# Substitutions in a helical minibinder against an IPExxxVDY family protein

The starting design is a 66-residue minibinder with two helices, modelled against an IPExxxVDY family protein from a Bacteroidota bacterium.

Target sequence: MAKFTLDIEYDYDFNLIGLCCHARDYKICWSINNYLGFDFTRQDNLKLITKVSTSEFSFFYYEDEDAQQEYSLISNRGTGGLLLPEQKQADYFLKLSGPVSNKQMERLIGKLKELDIIITAFPIEVEHLKSKQNLLLE

Starting binder: NPEGETDEELEERLIRYNIAVAMVKRTERRLRRLARRLARSGDFEGAERVLEALERFSEEAERALQ

In silico complex, binder last:
């Protein structure tokens, strides 16, 4: 067997949507699954370890094998603070990896806005986020 | 704490550790899904090989993260 190594990769090739939603994580998860036909399932929480604490964030995952797309639904509000403090207005993030056109993103955001529990949904430019490495914890 | 680190060096090490743990969990999740797909398609020997690879990966990753 080849020698095992863990080479850290900072891969930001994904799309990010902020969601403003007062509902609890299981409600937003169920609503998205029901309306969009997704199959998000709860995973172990994301853990962010700092010098002073470990913060945990709700994490749900869905893979669309036909589209070769992976979706992560992640709470911005954790046990020790925010996952992305520079995006404090977002309650949740939807992270989408895989091939997707701008038109598909616009349709996805539009459908998310149709959910009665979602106050608004907006695309987030990841490149300039100071805390973007925290989006690699899933 | 490896004593003698600056605060900045410690913060960077924690960031790298957080990401490494996530990379391990992602790989484990993907291998479990592959094994399930193989089993559902009737390829039980393939599923078994994937689960064995998963176990080896998890053991090696645990050591690497220590």
């Amino acid at each position: 067997m080849a020698k095992f190594t863990l080479d850290i990769e900072y891969d930001y090739d994904f799309n990010l949507i902020g969601l403003c939603c007062h509902a609890r994580d299981y409600k937003i998860c169920w609503s998205i699954n029901n309306y969009l036909g997704f199959d998000f399932t709860r995973q172990d929480n994301l853990k962010l370890i700092t010098k002073v604490s470990t913060s945990e964030f709700s994490f749900f995952y869905y893979e669309d094998e036909d589209a070769q797309q992976e979706y992560s639904l992640i709470s911005n509000r954790g046990t020790g603070g925010l996952l992305l403090p520079e995006q404090k207005q977002a309650d949740y993030f939807l992270k989408l990896s895989g091939p997707v056109s701008n038109k598909q993103m616009e349709r996805l955001i539009g459908k998310l806005k149709e959910l009665d529990i979602i106050i608004t949904a907006f695309p987030i430019e990841v490149e300039h986020l100071k805390s973007k490495q925290n989006l690699l914890l899933e | 704490n490896p004593e003698g680190e600056t605060d900045e060096e410690l913060e960077e090490r924690l960031i790298r550790y957080n990401i490494a743990v996530a990379m391990v969990k992602r790989t484990e999740r993907r291998l479990r899904r592959l094994a399930r797909r193989l089993a559902r398609s009737g390829d039980f020997e393939g599923a078994e090989r994937v689960l064995e690879a998963l176990e080896r990966f998890s053991e090696e990753a645990e050591r690497a993260l220590q």

Helix 1 makes most of the contacts. Near its start, binder L14, Y17 and N18 lie along the target's L48–K51 segment, where N18 hydrogen-bonds to the I49 backbone. In the middle, binder I19, A22 and M23 meet a hydrophobic patch formed by target I8, Y10, L136 and L137. Further along, binder R30, R33 and R37 pair with target E70, E63 and E65. Helix 2 rests on target F4 and L6.

Every structure and binding effect described here is a computed prediction, not a measurement. Each trial makes substitutions in the template, meaning the best binder so far.

## Trial 1: L10W+R16P

With L10W+R16P, predicted binding is much weaker. In the template, binder L10 touches target K51, and R16 only grazes target I8 and Y10. The variant has no reliable pose. Proline disrupts helical hydrogen bonding, so R16P is the likelier cause, though the tryptophan may contribute.

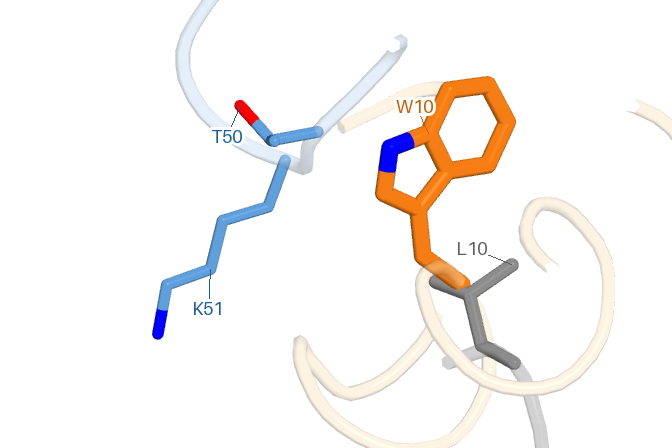
L10W near target T50 and K51, with the old side chain gray, the new one orange and target residues blue. Here and below, any dashes link polar atoms that lie close in one sampled model; the text follows the consensus of the predictions, so the two can differ.

## Trial 2: A22Y+R29K

A22Y+R29K underperforms badly in silico. Binder A22 sits against target L137 and R29 against target Y61, but the variant cannot be placed with confidence. Lysine keeps the positive charge, so I suspect the ring at 22 lacks room.

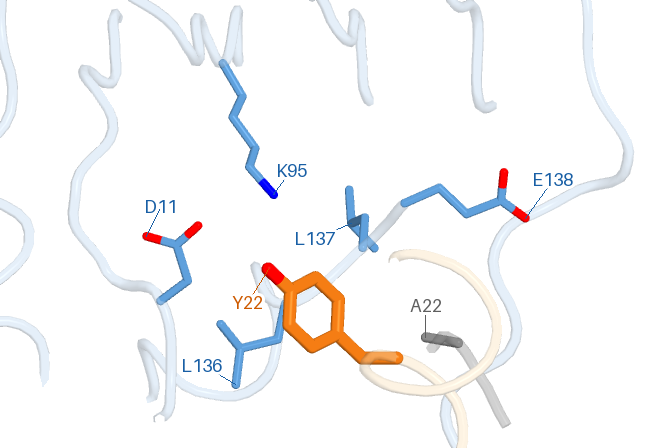
A22Y with target D11, K95 and L136–E138.

## Trial 3: D7L+A22R

D7L+A22R is far inferior by the score, and its pose is uncertain. Leucine cannot make binder D7's salt bridge to target K51, while arginine puts a long, charged side chain where alanine meets target L137. Either could hurt.

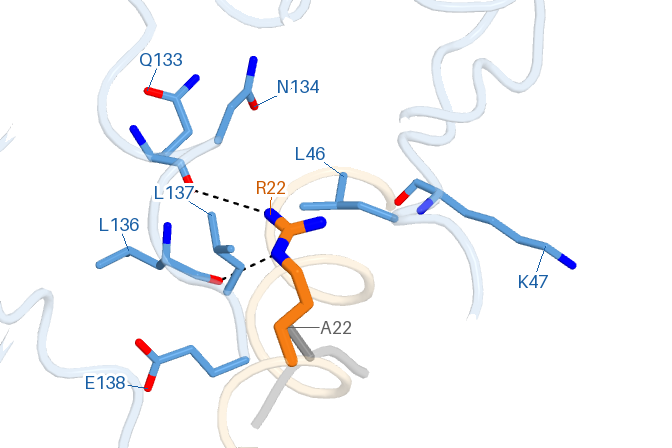
A22R with target L46, K47 and L136–E138.

## Trial 4: I19L+R33Y+R37V

I19L+R33Y+R37V is predicted to bind more weakly. Binder L19 keeps target Y10 and L136 but loses I8. Y33 hydrogen-bonds to target E65 in place of arginine's contacts with Y61 and E63, and V37 gives up the E65 salt bridge. Removing positive charge opposite glutamates plausibly costs the most.

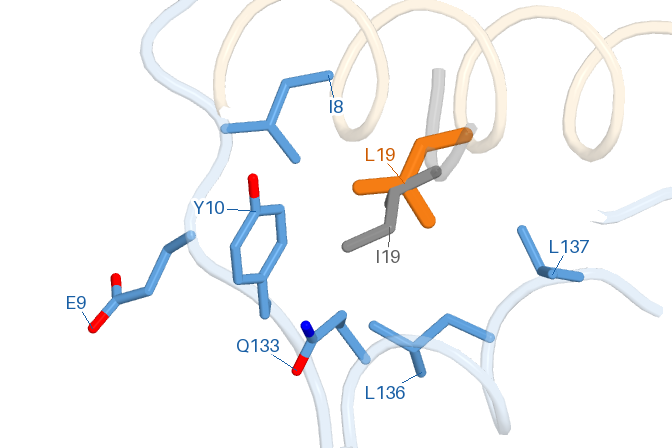
I19L with target I8, Y10, L136 and L137.

## Trial 5: I19M+A22F

Predicted affinity is much lower for I19M+A22F, which finds no convincing pose. Both binder positions face the patch around target L136 and L137. The new side chains suit it in hydrophobicity, so size, especially at 22, looks like the problem.

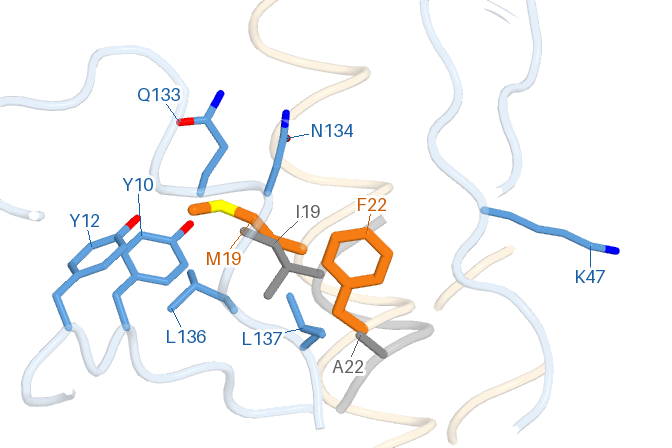
I19M+A22F with target Y10, Q133, L136 and L137.

## Trial 6: L10Y+M23Y

L10Y+M23Y outperforms the starting design in silico and becomes the template. Binder Y23 covers target L6 as well as I8, while binder Y10 has no lasting contact. The pose shifts: binder E11 engages target T50 and K51, which D7 and L14 release. The ring's broader hydrophobic contact at 23 may explain the gain, but neither substitution is tested alone.

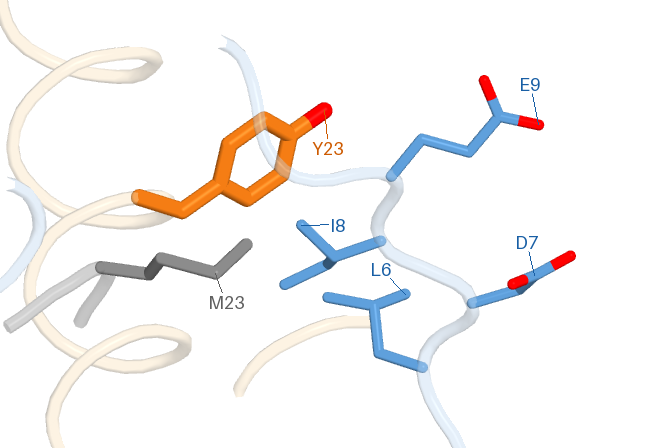
M23Y with target L6–E9.

## Trial 7: R13Q+R33Y

Predicted binding is weaker with R13Q+R33Y. Binder Q13 drops arginine's contact with target M1. Y33 lies against target Y61 and E63 but cannot replace the salt bridges to E63 and E70, again suggesting that charge matters here.

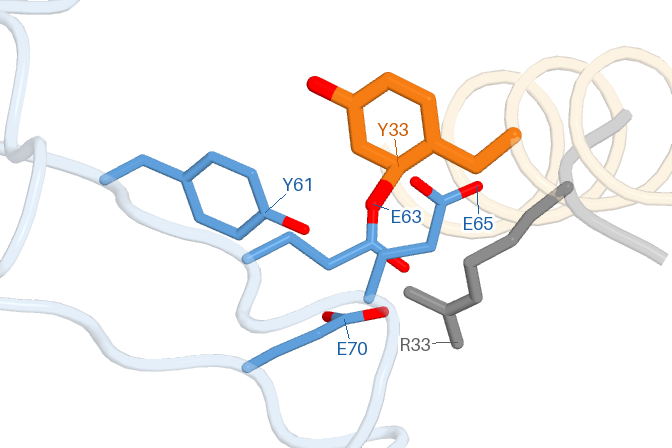
R33Y with target Y61, E63, E65 and E70.

## Trial 8: E11D+R29P

E11D+R29P is predicted to bind far more weakly and has no dependable pose. In the template, binder E11 hydrogen-bonds to the target K51 backbone, and R29 engages target Y61 and E70. Aspartate has less reach, but a proline within the main binding helix is probably the larger problem.

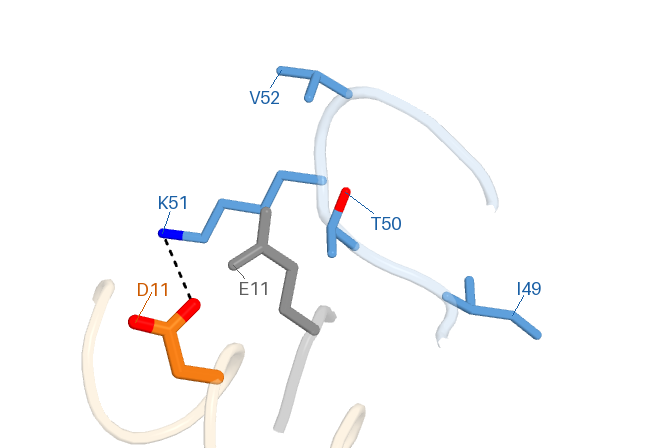
E11D with target I49–V52.

## Trial 9: A22M+L65I

A22M+L65I is much inferior by the score. Binder A22 touches target L137 and E138, and L65 touches target F4; the variant's placement is unresolved. L65I is conservative, so even flexible methionine appears too large at 22.

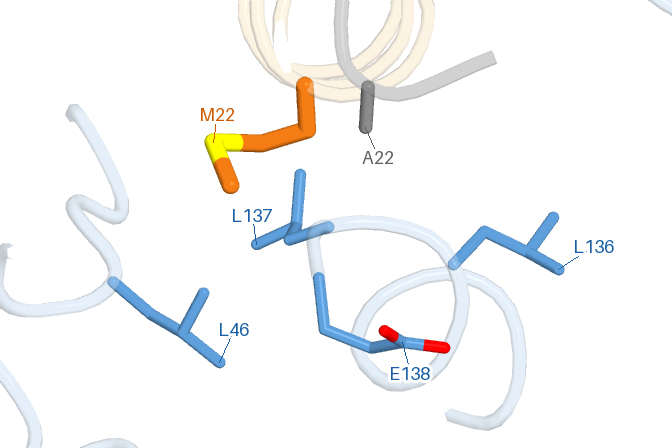
A22M with target L46 and L136–E138.

## Trial 10: R29Q+R33Y

R29Q+R33Y underperforms in silico. Neither new binder residue holds a stable contact, whereas the arginines engage target Y61, E63, E65 and E70. Every trial containing R33Y fares worse, which implicates it without isolating it.

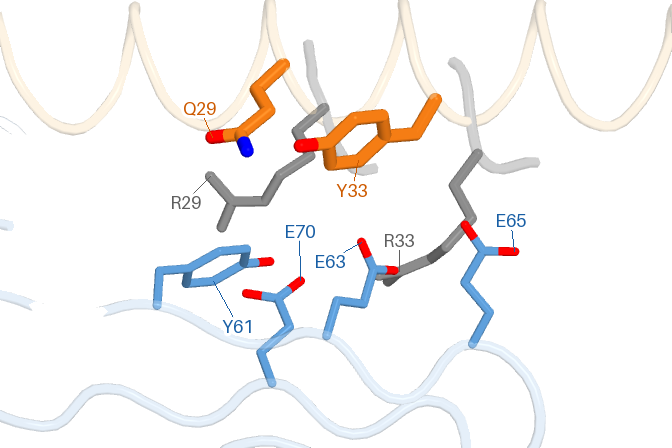
R29Q+R33Y with target Y61, E63, E65 and E70.

## Trial 11: E11M+Y23H

E11M+Y23H leaves predicted affinity essentially unchanged, so the template stays. Binder M11 still touches target T50 and K51 without the backbone hydrogen bond, and H23 keeps target I8 but loses L6. Neither lost contact seems essential, which tempers the case for L6 explaining trial 6.

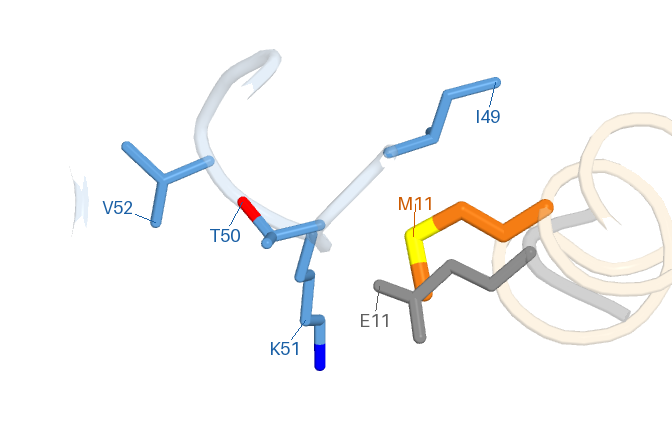
E11M with target I49–V52.

## Trial 12: R13L+R40K

R13L+R40K is level with the template by the score and is not kept. Binder L13 only brushes target M1, losing a backbone hydrogen bond, and K40 lacks arginine's salt bridge to target E65. These peripheral contacts appear dispensable.

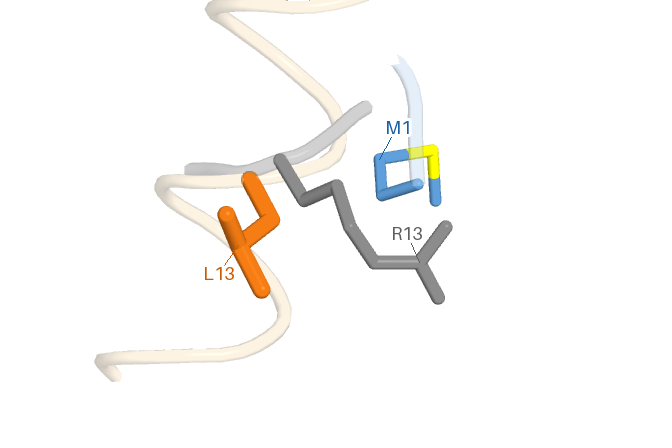
R13L beside target M1.

## Trial 13: E11T+A22G+K25R

E11T+A22G+K25R is predicted to bind much more tightly and becomes the template. Binder K25 has no persistent contact, but R25 hydrogen-bonds to the backbone of target D44 and N45 and lies against D44 and F59. Its guanidinium group suits this, offering several donors and a flat face.

Binder G22 only skims target L136–E138, perhaps relieving crowding. T11 nearly lets go of target K51, while binder Y10 and L14 pick it up. The new arginine contacts are an attractive explanation, but the three substitutions share the credit.

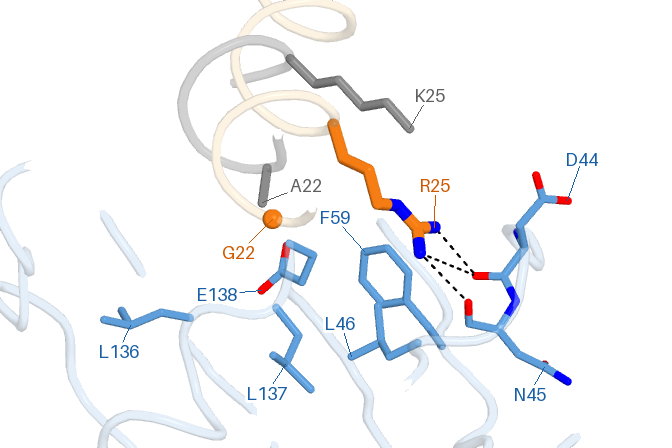
A22G+K25R with target D44–L46, F59 and L136–E138.

## Trial 14: I19Y+L65Y

Predicted affinity is lower with I19Y+L65Y. Binder Y19 keeps target Y10 and L136, but N18 loses its packing on target L48 and I49, and Y23 loses I8. The larger ring may displace its neighbours. Binder Y65 also gives up leucine's contact with target F4.

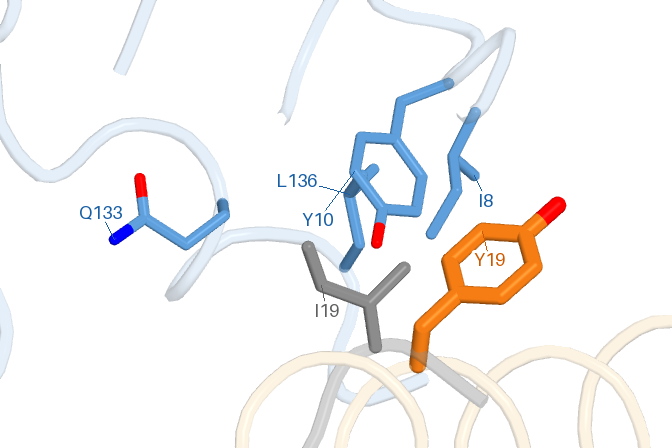
I19Y with target I8, Y10, Q133 and L136.

## Trial 15: L14E+R29D

L14E+R29D underperforms severely in silico, with no trustworthy pose. Binder L14 provides nonpolar packing on target T50 and K51, and R29 pairs with target E70 and E138. Glutamate would replace that packing with a charge, and aspartate would probably be repelled by the acidic patch.

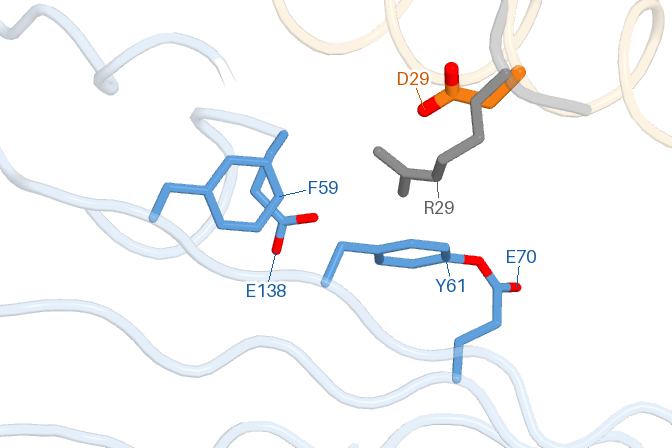
R29D laid onto the template's pose, with target F59, Y61, E70 and E138.

## Trial 16: T11N+Y17E

Predicted binding is far weaker for T11N+Y17E. Neither new binder residue keeps a regular target contact. T11 hardly reaches target K51 anyway, so losing Y17's ring against hydrophobic target I49 is the likelier cause.

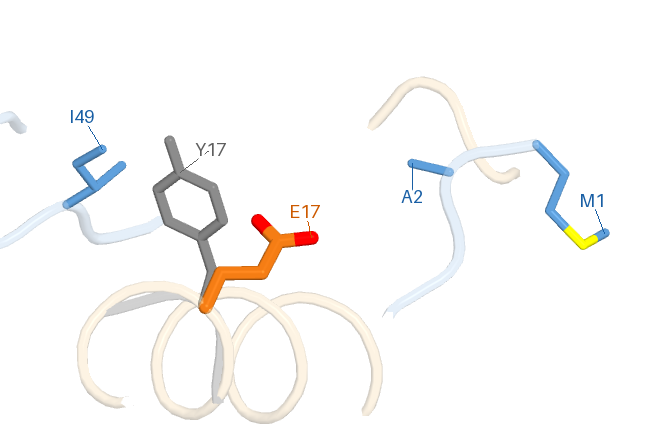
Y17E with target M1, A2 and I49.

## Trial 17: R29A+A64V

R29A+A64V performs about the same in silico and is not carried forward. Binder A29 loses target Y61, E70 and E138, while V64 adds target L6 to the F4 contact. Either the effects cancel or R29 contributes little. This suggests that simply losing the arginine does not explain trials 8 and 15.

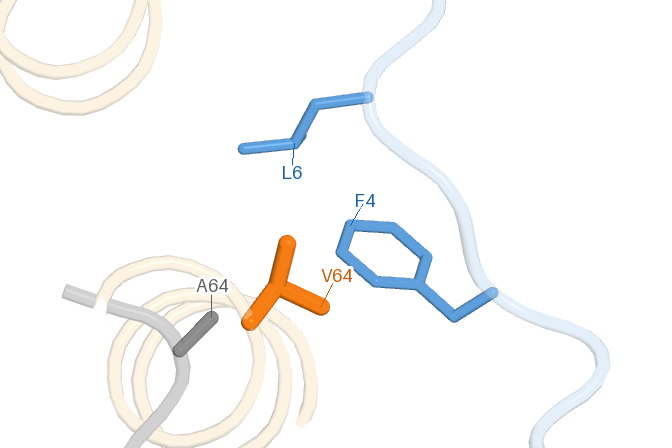
A64V with target F4 and L6.

## Trial 18: E3P+I19V

E3P+I19V is superior by the score and is kept. Binder position 3 lies in a loop, where proline is more easily tolerated, and neither residue there holds on to the target. V19 keeps isoleucine's contacts with target Y10 and L136. Binder I15 gains target Y10, and binder D7 regains its K51 salt bridge. Smaller valine may let the helix settle, though the contacts do not establish why the pair helps.

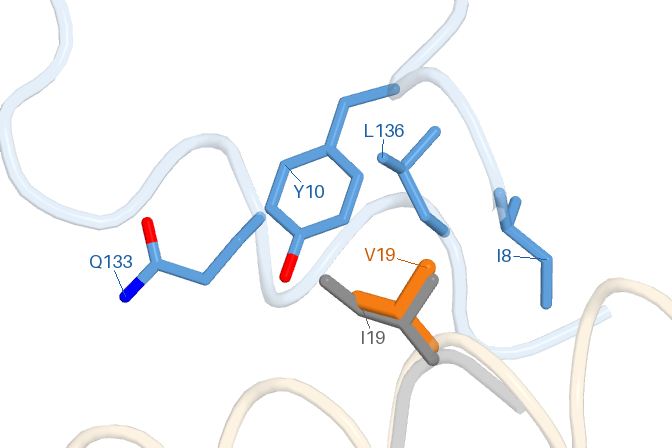
I19V with target I8, Y10, Q133 and L136.

## The final design and what the target wants

The best design carries E3P+L10Y+E11T+I19V+A22G+M23Y+K25R. Its predicted binding is much stronger than the starting design's, and its interface is modelled with confidence.

Final binder: NPPGETDEEYTERLIRYNVAVGYVRRTERRLRRLARRLARSGDFEGAERVLEALERFSEEAERALQ

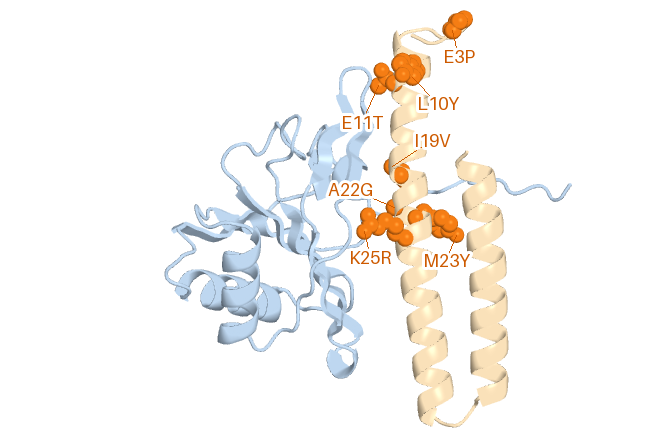
The final complex, with the target pale blue, the binder pale orange and side chains that differ from the start as orange spheres.

The predictions favor an unbroken helix 1 with small side chains at its centre: glycine or alanine at binder position 22 and a compact hydrophobic residue such as valine at 19, facing the target's L136 region. Around these, they favor nonpolar packing from binder L14 and Y17 on target I49–K51, with N18 bonding to that segment's backbone, and a ring at 23 against target I8. Arginine is favored at binder 25, reaching the target D44 and N45 backbone, and at 33, facing target E63 and E70. Binder positions 11, 13 and 40 look more tolerant, and helix 2 adds modest packing on target F4 and L6.

Although no substitution is tested alone, the predictions argue against bulk at binder 22, proline within helix 1, tyrosine at 33, and acidic residues at 14, 17 or 29.